Engineer: An arginine stands out on one helix of this site, next to a hydrophobic patch bordered by lysines. It belongs to our target, an Xre-like helix-turn-helix antitoxin protein from Aeromonas.

The target sequence is MAATASLPRQQPAVDPSKALPVVFRILDKWQCSTDEQLRLLGITSRSTLNKYKEASGGIRLSADLQERMSYLLNIHKSLRLLFSLDESIYGWVRKPNSHPFFAGRSAMEVMQGGRVADLYEVATRLHAWRGEMA

The starting binder, a 64-residue minibinder, is DRRRRAAEILEELIDEALELGDDEDFQDKFEEVLAEVLIDPERGSPDEQAEELAEAIRAYKRRR

Modelled complex:
């Protein structure tokens, strides 16, 4: 018989969709448009994005989305460690950056490439910068 | 088992944390716990994560 609807979710011990509100709050503070949010999260439809914004848990997230969310949280944490003023913390992602990796682009421009790797590259460079700012 | 109960406690703490305000020290710890949950839940220790988040919540409330 079809009891598959009652199978436990293939989720970690803790429901990762509970992190969605925190991630969206960060993206709002970065003043991301809907299109920017779709690109950052690798989501292709506005209806899916809106479903996730209204969620209070209990949504199955792809591994890709979970990884993107973790990088976004790590980027924000790095910015809060590097800067004191809210304008810098939330504004840095849009400032043109002359470092060779960015080559005059902002971090947001890089992250709009749409790949998980784009988020990873920004996150790891900010994390390394934290260690140099000792 | 103990791991499952610890994960349930951690989820309850996450639910509580979602209702708290924008305190820098608290948000740093909360976001760290969330990032760990997102990347490698099997390597995480829900006991340690719950303890860390519970302490962060208590510290947040003491500052109020």
């Amino acid at each position: 018989m079809a009891a598959t609807a009652s199978l436990p979710r293939q989720q970690p011990a803790v429901d990762p969709s509970k992190a969605l509100p925190v991630v969206f709050r960060i993206l709002d503070k970065w003043q991301c448009s809907t299109d920017e949010q779709l690109r950052l999260l690798g989501i292709t439809s506005r209806s899916t994005l809106n479903k996730y914004k209204e969620a209070s848990g209990g949504i199955r997230l792809s591994a890709d989305l979970q990884e993107r969310m973790s990088y976004l949280l790590n980027i924000h944490k790095s910015l809060r460690l590097l800067f004191s003023l809210d304008e810098s913390i939330y504004g840095w992602v849009r400032k043109p950056n002359s470092h060779p990796f960015f080559a005059g682009r902002s971090a947001m421009e890089v992250m709009q490439g749409g790949r998980v790797a784009d988020l990873y590259e920004v996150a790891t460079r900010l994390h390394a910068w934290r260690g140099e700012m000792a | 088992d103990r791991r499952r109960r610890a994960a349930e406690i951690l989820e309850e703490l996450i639910d509580e944390a979602l209702e708290l305000g924008d305190d820098e020290d608290f948000q740093d710890k909360f976001e760290e716990v969330l990032a760990e949950v997102l990347i490698d839940p099997e390597r995480g220790s829900p006991d340690e994560q719950a303890e860390e988040l519970a302490e962060a919540i208590r510290a947040y409330k003491r500052r109020r």

How does it sit against that arginine, R80?

Analyst: Acidic residues on the binder's second helix face target R80, while its first helix runs along target A13 to P21. All structures and binding effects here are computed predictions, and none is a laboratory measurement.

Engineer: Each round mutates the best design so far. What does F30->H/L34->A do to the starting binder?

Analyst: Predicted affinity decreases sharply. In the binder's second helix, F30 rests on target V22, and L34 on target A19 and V22. With one made polar and the other shortened, the complex cannot be modelled reliably. Lost hydrophobic cover is a likely cause, but the mutations can't be judged separately here.

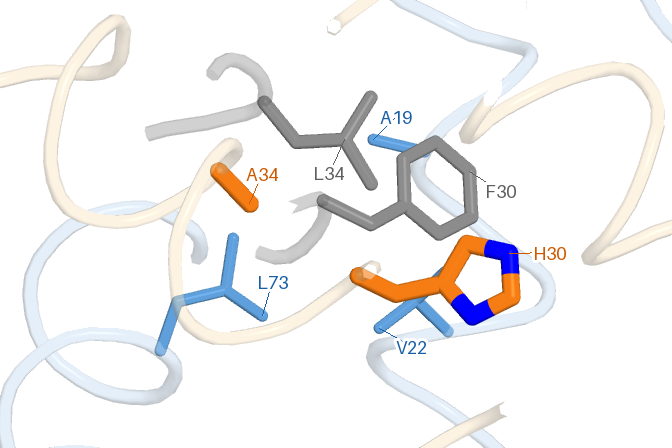
F30->H/L34->A near target A19, V22 and L73, with old side chains gray, new ones orange and target residues blue. Each close-up shows one of several predicted models, with close polar atoms joined by dashes; the text counts only contacts that most of the models share.

Engineer: What about E36->P, in the same helix?

Analyst: That brings a large decrease in predicted affinity, with no dependable binding pose. Binder E36 has no lasting target contact to lose. Proline cannot donate a backbone hydrogen bond, so it probably distorts a helix that carries much of the interface.

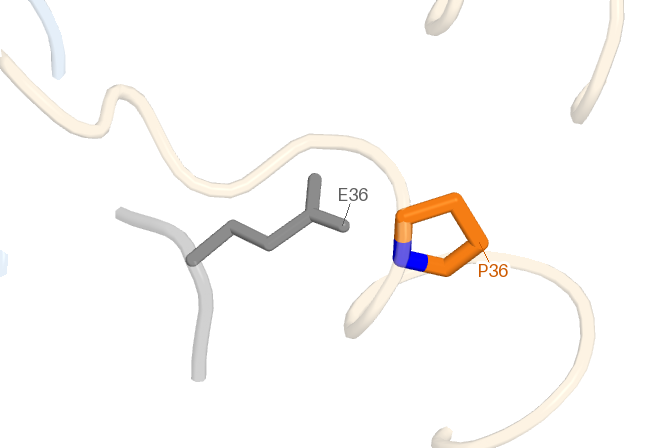
E36->P laid onto the earlier design's pose, with no target residue close enough to draw.

Engineer: And I14->V/E24->I/F30->E/L38->R?

Analyst: Predicted affinity again decreases steeply, and the binder's placement becomes uncertain. Originally, binder I14 lies against target K18, E24 against target R80, and F30 against target V22. Binder L38 nestles among target P16, A19, Q66, M69 and S70. Putting charges at two hydrophobic contacts looks costly, though any of the mutations could contribute.

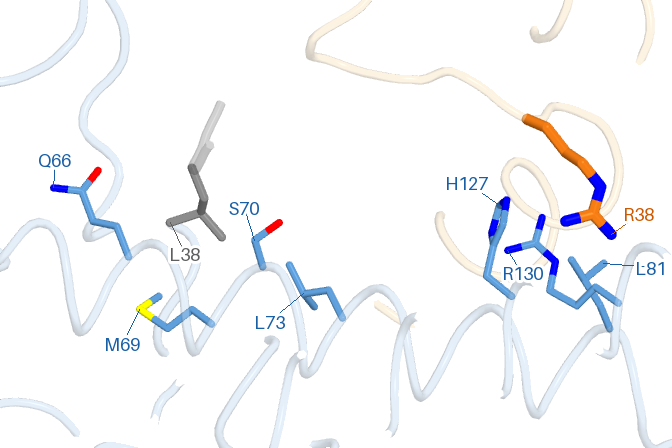
L38->R laid onto the earlier design's pose, near target Q66, M69, S70 and L73.

Engineer: Over on the first helix, how does E11->N fare?

Analyst: Predicted affinity increases greatly, making this the best design so far. Binder E11 hydrogen-bonds to the backbone of target D15, but brings its negative charge close to that aspartate. Asparagine keeps the bond and the packing on target K18, and adds contact with target V14. Removing the repulsion plausibly explains the gain. Elsewhere, binder R4 gains a hydrogen bond to target Q11, and the binder's L38 backbone gains one to target Q66.

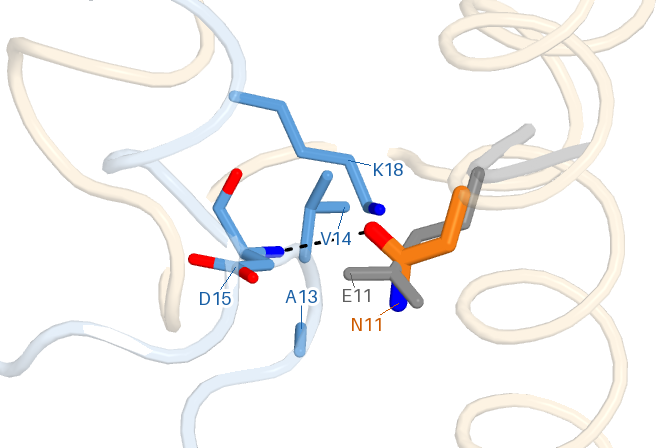
E11->N beside target A13, V14, D15 and K18.

Engineer: With N11 in place, what comes of L18->N/Q49->L?

Analyst: An increase in predicted affinity, so both carry forward. Binder L18, in the first helix, packs against target P21. Asparagine preserves that and adds a hydrogen bond to the backbone of target K18. Binder position 49, in the third helix, stays off the interface. The new bond is the more obvious explanation, but it isn't isolated, and contacts also shift around target R80.

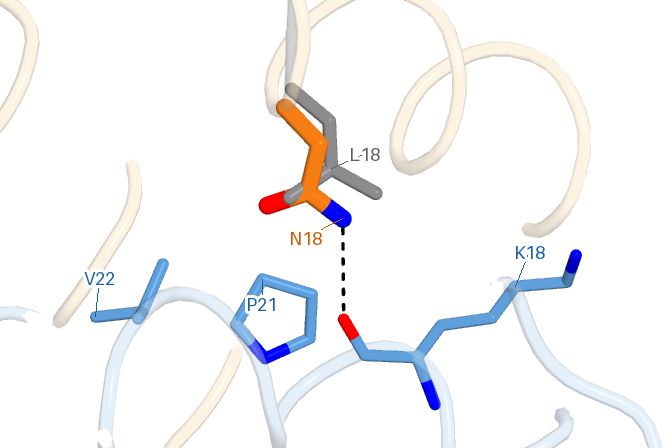
L18->N beside target K18, P21 and V22.

Engineer: What does R4->L/L10->S give?

Analyst: A large decrease in predicted affinity. Both sit in the binder's first helix. R4 now only grazes target Q11, and its replacement leans on target P12. Binder L10 packs on target V14, which serine hardly reaches. That lost hydrophobic contact may outweigh the new one, although the pair leaves the cause open.

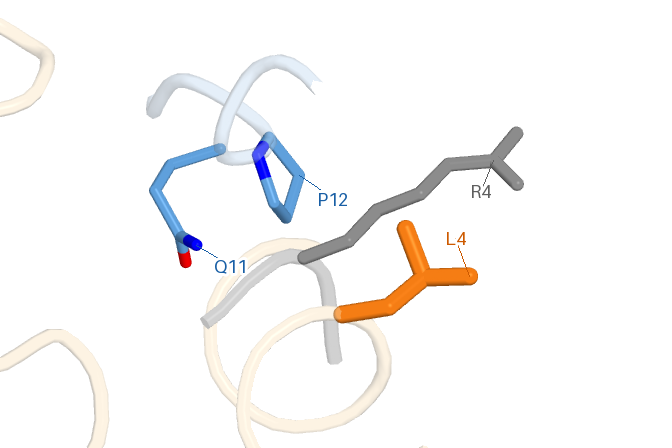
R4->L near target Q11 and P12.

Engineer: How about E19->R/E31->I/A35->I/I39->R?

Analyst: Predicted affinity increases, and all four join the best design so far. In the second helix, binder E31 touches target V22 and forms a salt bridge with target R80. Isoleucine gives up the bridge and covers target V22 and L73. Binder A35 only skims the surface, whereas I35 packs on target L73, N74 and K77. Neither new arginine makes a steady contact.

Fuller hydrophobic packing probably helps, though no single mutation can take the credit. Salt bridges rearrange too: binder D22 and E24 gain them with target K29 and R80 respectively, while binder D28 and E32 lose theirs with target K77.

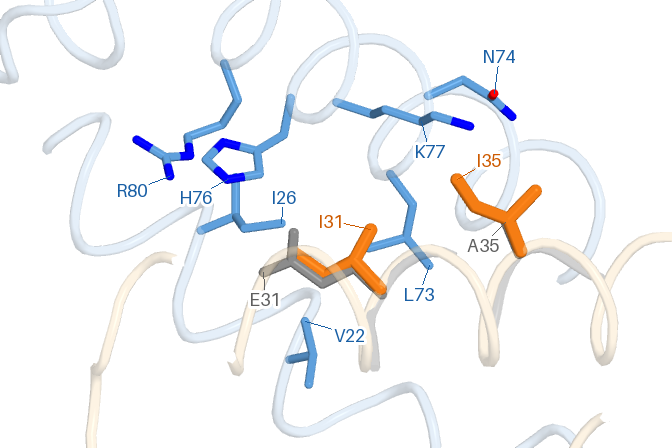
E31->I and A35->I facing target V22, L73, N74, K77 and R80.

Engineer: Does E32->L change anything?

Analyst: Predicted affinity holds about level, so E32 stays. Both glutamate and leucine lie against target K77, suggesting that this second-helix contact doesn't depend on charge.

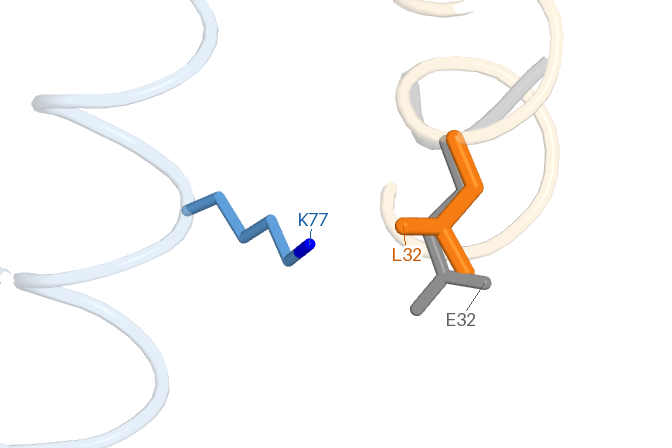
E32->L beside target K77.

Engineer: And E24->P/P41->E?

Analyst: There is little change in predicted affinity, and neither is kept. Binder E24 bridges to target R80 but also sits near the like charge of target D86. Proline barely meets R80 and sheds both charge interactions, which may offset each other. It is probably tolerated because it falls near the start of the second helix. In the binder's loop, P41 brushes target Q66, and glutamate makes no steady contact.

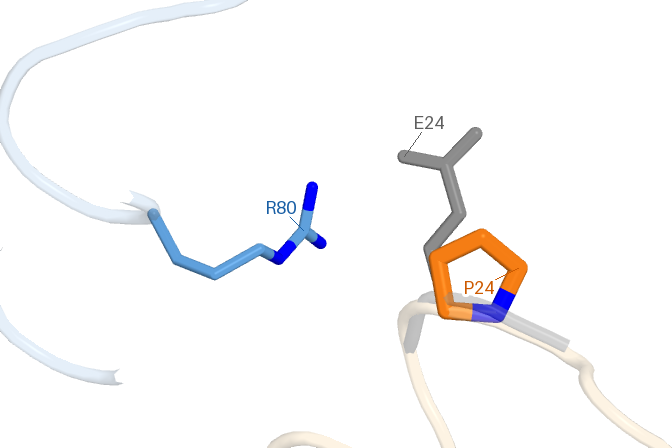
E24->P beside target R80.

Engineer: What happens with A7->V in the first helix?

Analyst: Predicted affinity is essentially unchanged, so alanine remains. Binder A7 touches target A13, and valine extends that to target P12 and V14. Extra contact with this loop brings no evident benefit.

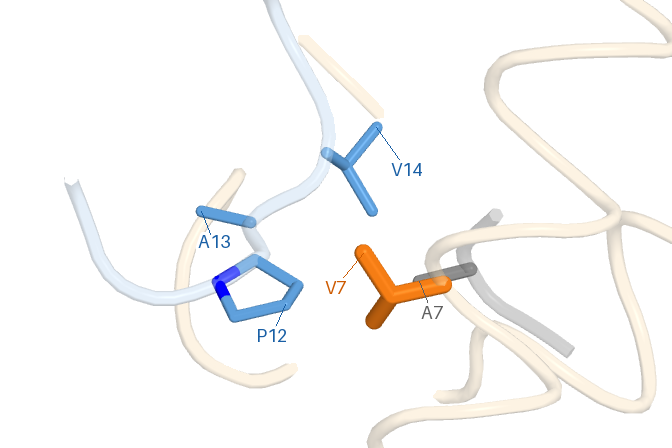
A7->V against target P12, A13 and V14.

Engineer: How does N11->Q/P41->I turn out?

Analyst: Predicted affinity decreases heavily, and no convincing pose emerges. Binder N11 now hydrogen-bonds to the backbones of target A13 and D15 while packing on target V14 and K18. Glutamine has the same amide on a longer arm, which may spoil that fit. Binder P41 has only slight contact with target Q66, but replacing it could also alter the loop's shape.

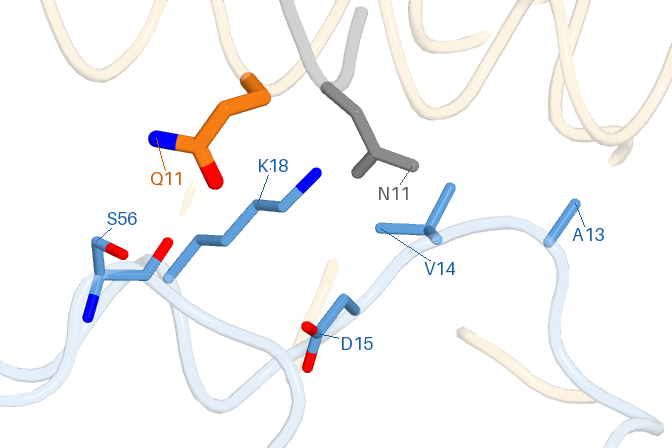
N11->Q near target A13, V14, D15 and K18.

Engineer: What about E32->T?

Analyst: It leaves predicted affinity about where it is and isn't adopted. The shorter threonine scarcely reaches target K77, so even the packing that binder E32 provides appears dispensable.

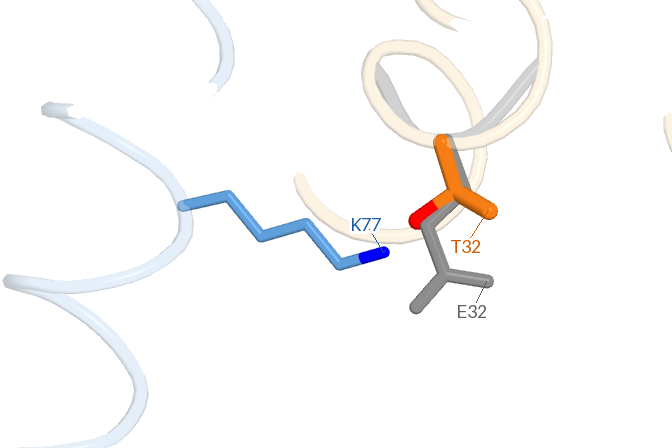
E32->T beside target K77.

Engineer: And L34->A on its own?

Analyst: Predicted affinity hardly moves, and leucine is retained. Binder L34 packs on target A19 and V22, while alanine only grazes them and target L73. This points to F30->H, or the combination, as the trouble in the first round. The binder has changed since then, however, and its newer contacts may cushion the loss.

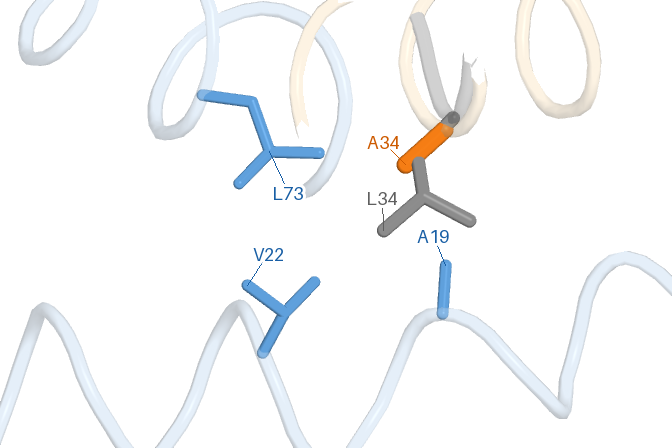
L34->A near target A19, V22 and L73.

Engineer: What follows from N11->K/E24->Q?

Analyst: Predicted affinity decreases, so the pair is dropped. Lysine loses both backbone hydrogen bonds of binder N11 and makes only glancing contact with target V14. Binder Q24 trades the salt bridge for hydrogen bonds to target R80 and D86. That trade looks reasonable, so position 11 is the likelier cause, though it isn't tested alone.

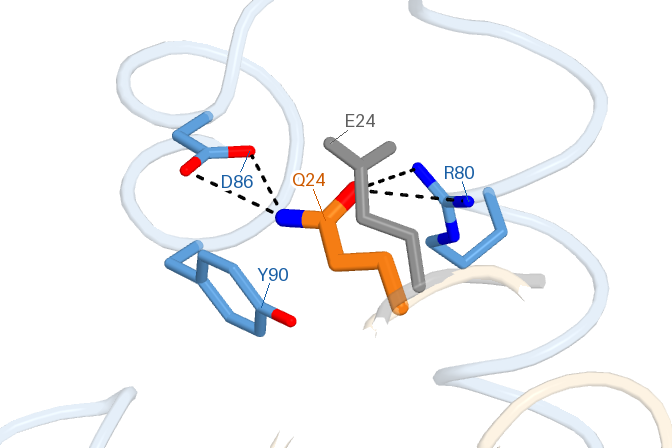
E24->Q near target R80, D86 and Y90.

Engineer: How does I31->Y compare?

Analyst: It decreases predicted affinity, and isoleucine stays. Binder I31 covers target V22 and L73. Tyrosine keeps V22, reaches target R80 and hydrogen-bonds to target H76, but leaves L73. Binder Q27 also loses its hydrogen bond to target R25. A compact hydrophobic side chain seems to fit this patch better than a long aromatic one.

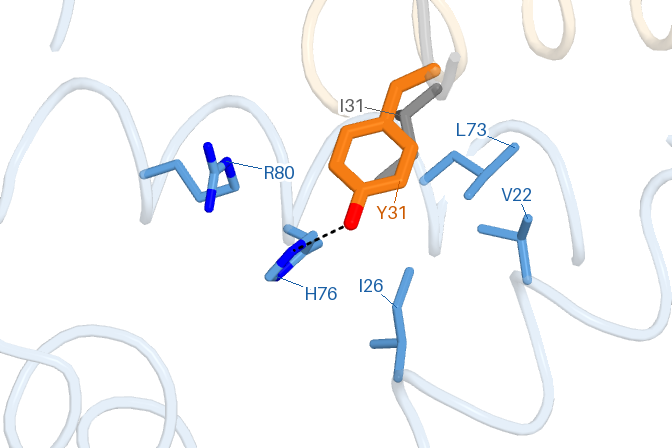
I31->Y among target V22, I26, L73, H76 and R80.

Engineer: And E24->D/Q27->G/E32->H/P41->Y?

Analyst: Here too predicted affinity decreases, and nothing is kept. Binder D24 loses the salt bridge to target R80, G27 loses the hydrogen bond to target R25, and H32 barely meets target K77. Binder Y41 finds no steady partner, and binder I31 slips off target V22. Glycine may also loosen the second helix, but the losses can't be apportioned.

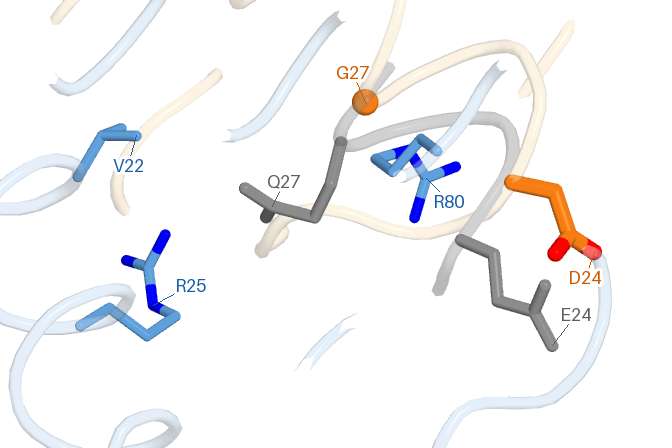
E24->D and Q27->G near target V22, R25 and R80.

Engineer: What does E42->G do in the binder's loop?

Analyst: Predicted affinity stays much the same, so E42 remains. Neither side chain holds a target contact. The salt bridge between binder D22 and target K29 disappears, apparently at little cost.

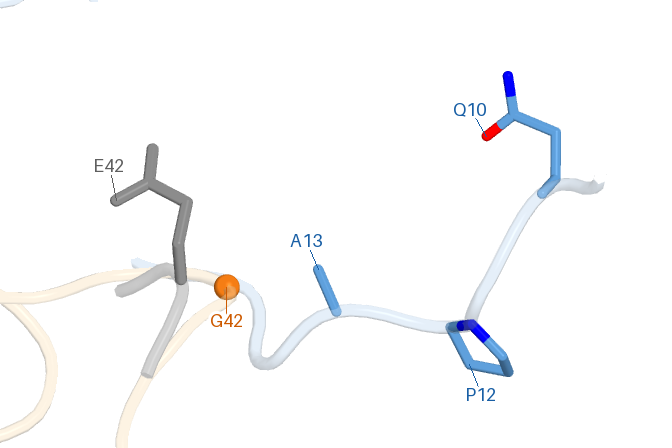
E42->G with target Q10, P12 and A13.

Engineer: And L10->Y?

Analyst: Predicted affinity decreases by a wide margin. Tyrosine still packs on target V14, as binder L10 does, but binder N11 loses its contact with that valine, and the bridge from binder D22 to target K29 goes. The bulky ring may disturb the local fit, though these contacts don't fully explain so large a drop.

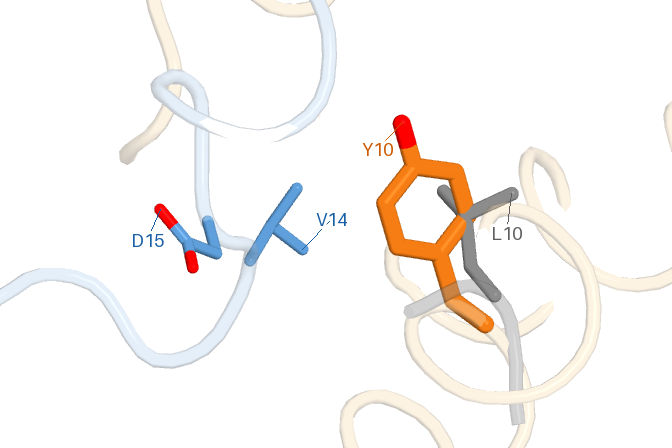
L10->Y beside target V14 and D15.

Engineer: Which design comes out best overall?

Analyst: The one from round seven, carrying E11->N/L18->N/E19->R/E31->I/A35->I/I39->R/Q49->L. Its predicted affinity is far above the starting binder's, and its interface is modelled with confidence.

Its sequence is DRRRRAAEILNELIDEANRLGDDEDFQDKFIEVLIEVLRDPERGSPDELAEELAEAIRAYKRRR

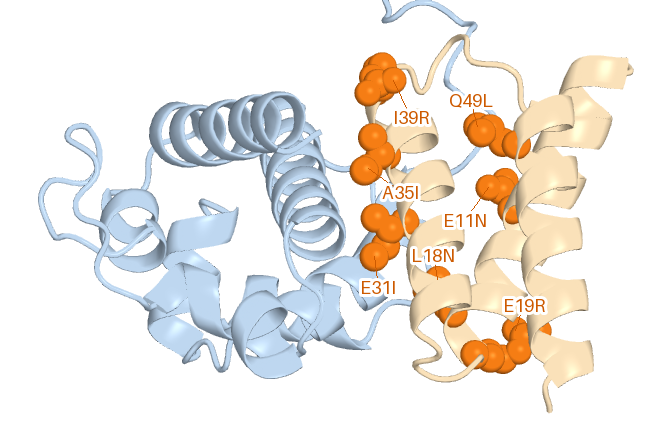
The whole final complex, with the target pale blue, the binder pale orange and side chains that differ from the start as orange spheres.

Engineer: So what does this target want from a binder?

Analyst: On the binder's first helix, the predictions favor leucine at 10 against target V14, and a short neutral amide at 11 to bond with the target's backbone at A13 and D15. Asparagine at 11 gives the clearest gain from a single mutation. Asparagine at 18 also suits the target's backbone, though it is only tested with another change.

On the second helix, they favor hydrophobic side chains over target A19, V22, M69 and L73: binder F30, I31, I35 and L38, with the evidence mostly from combined mutations. Binder Q27 and D28 supply polar partners for target R25 and R80. Binder positions 7, 32, 34 and 42 tolerate the substitutions tried singly.

The predictions argue against a negative charge at binder 11, tyrosine at 10 or 31, and proline in the middle of the second helix. Less directly, they also disfavor longer side chains at 11 and polar or charged ones at 10, 30 and 38.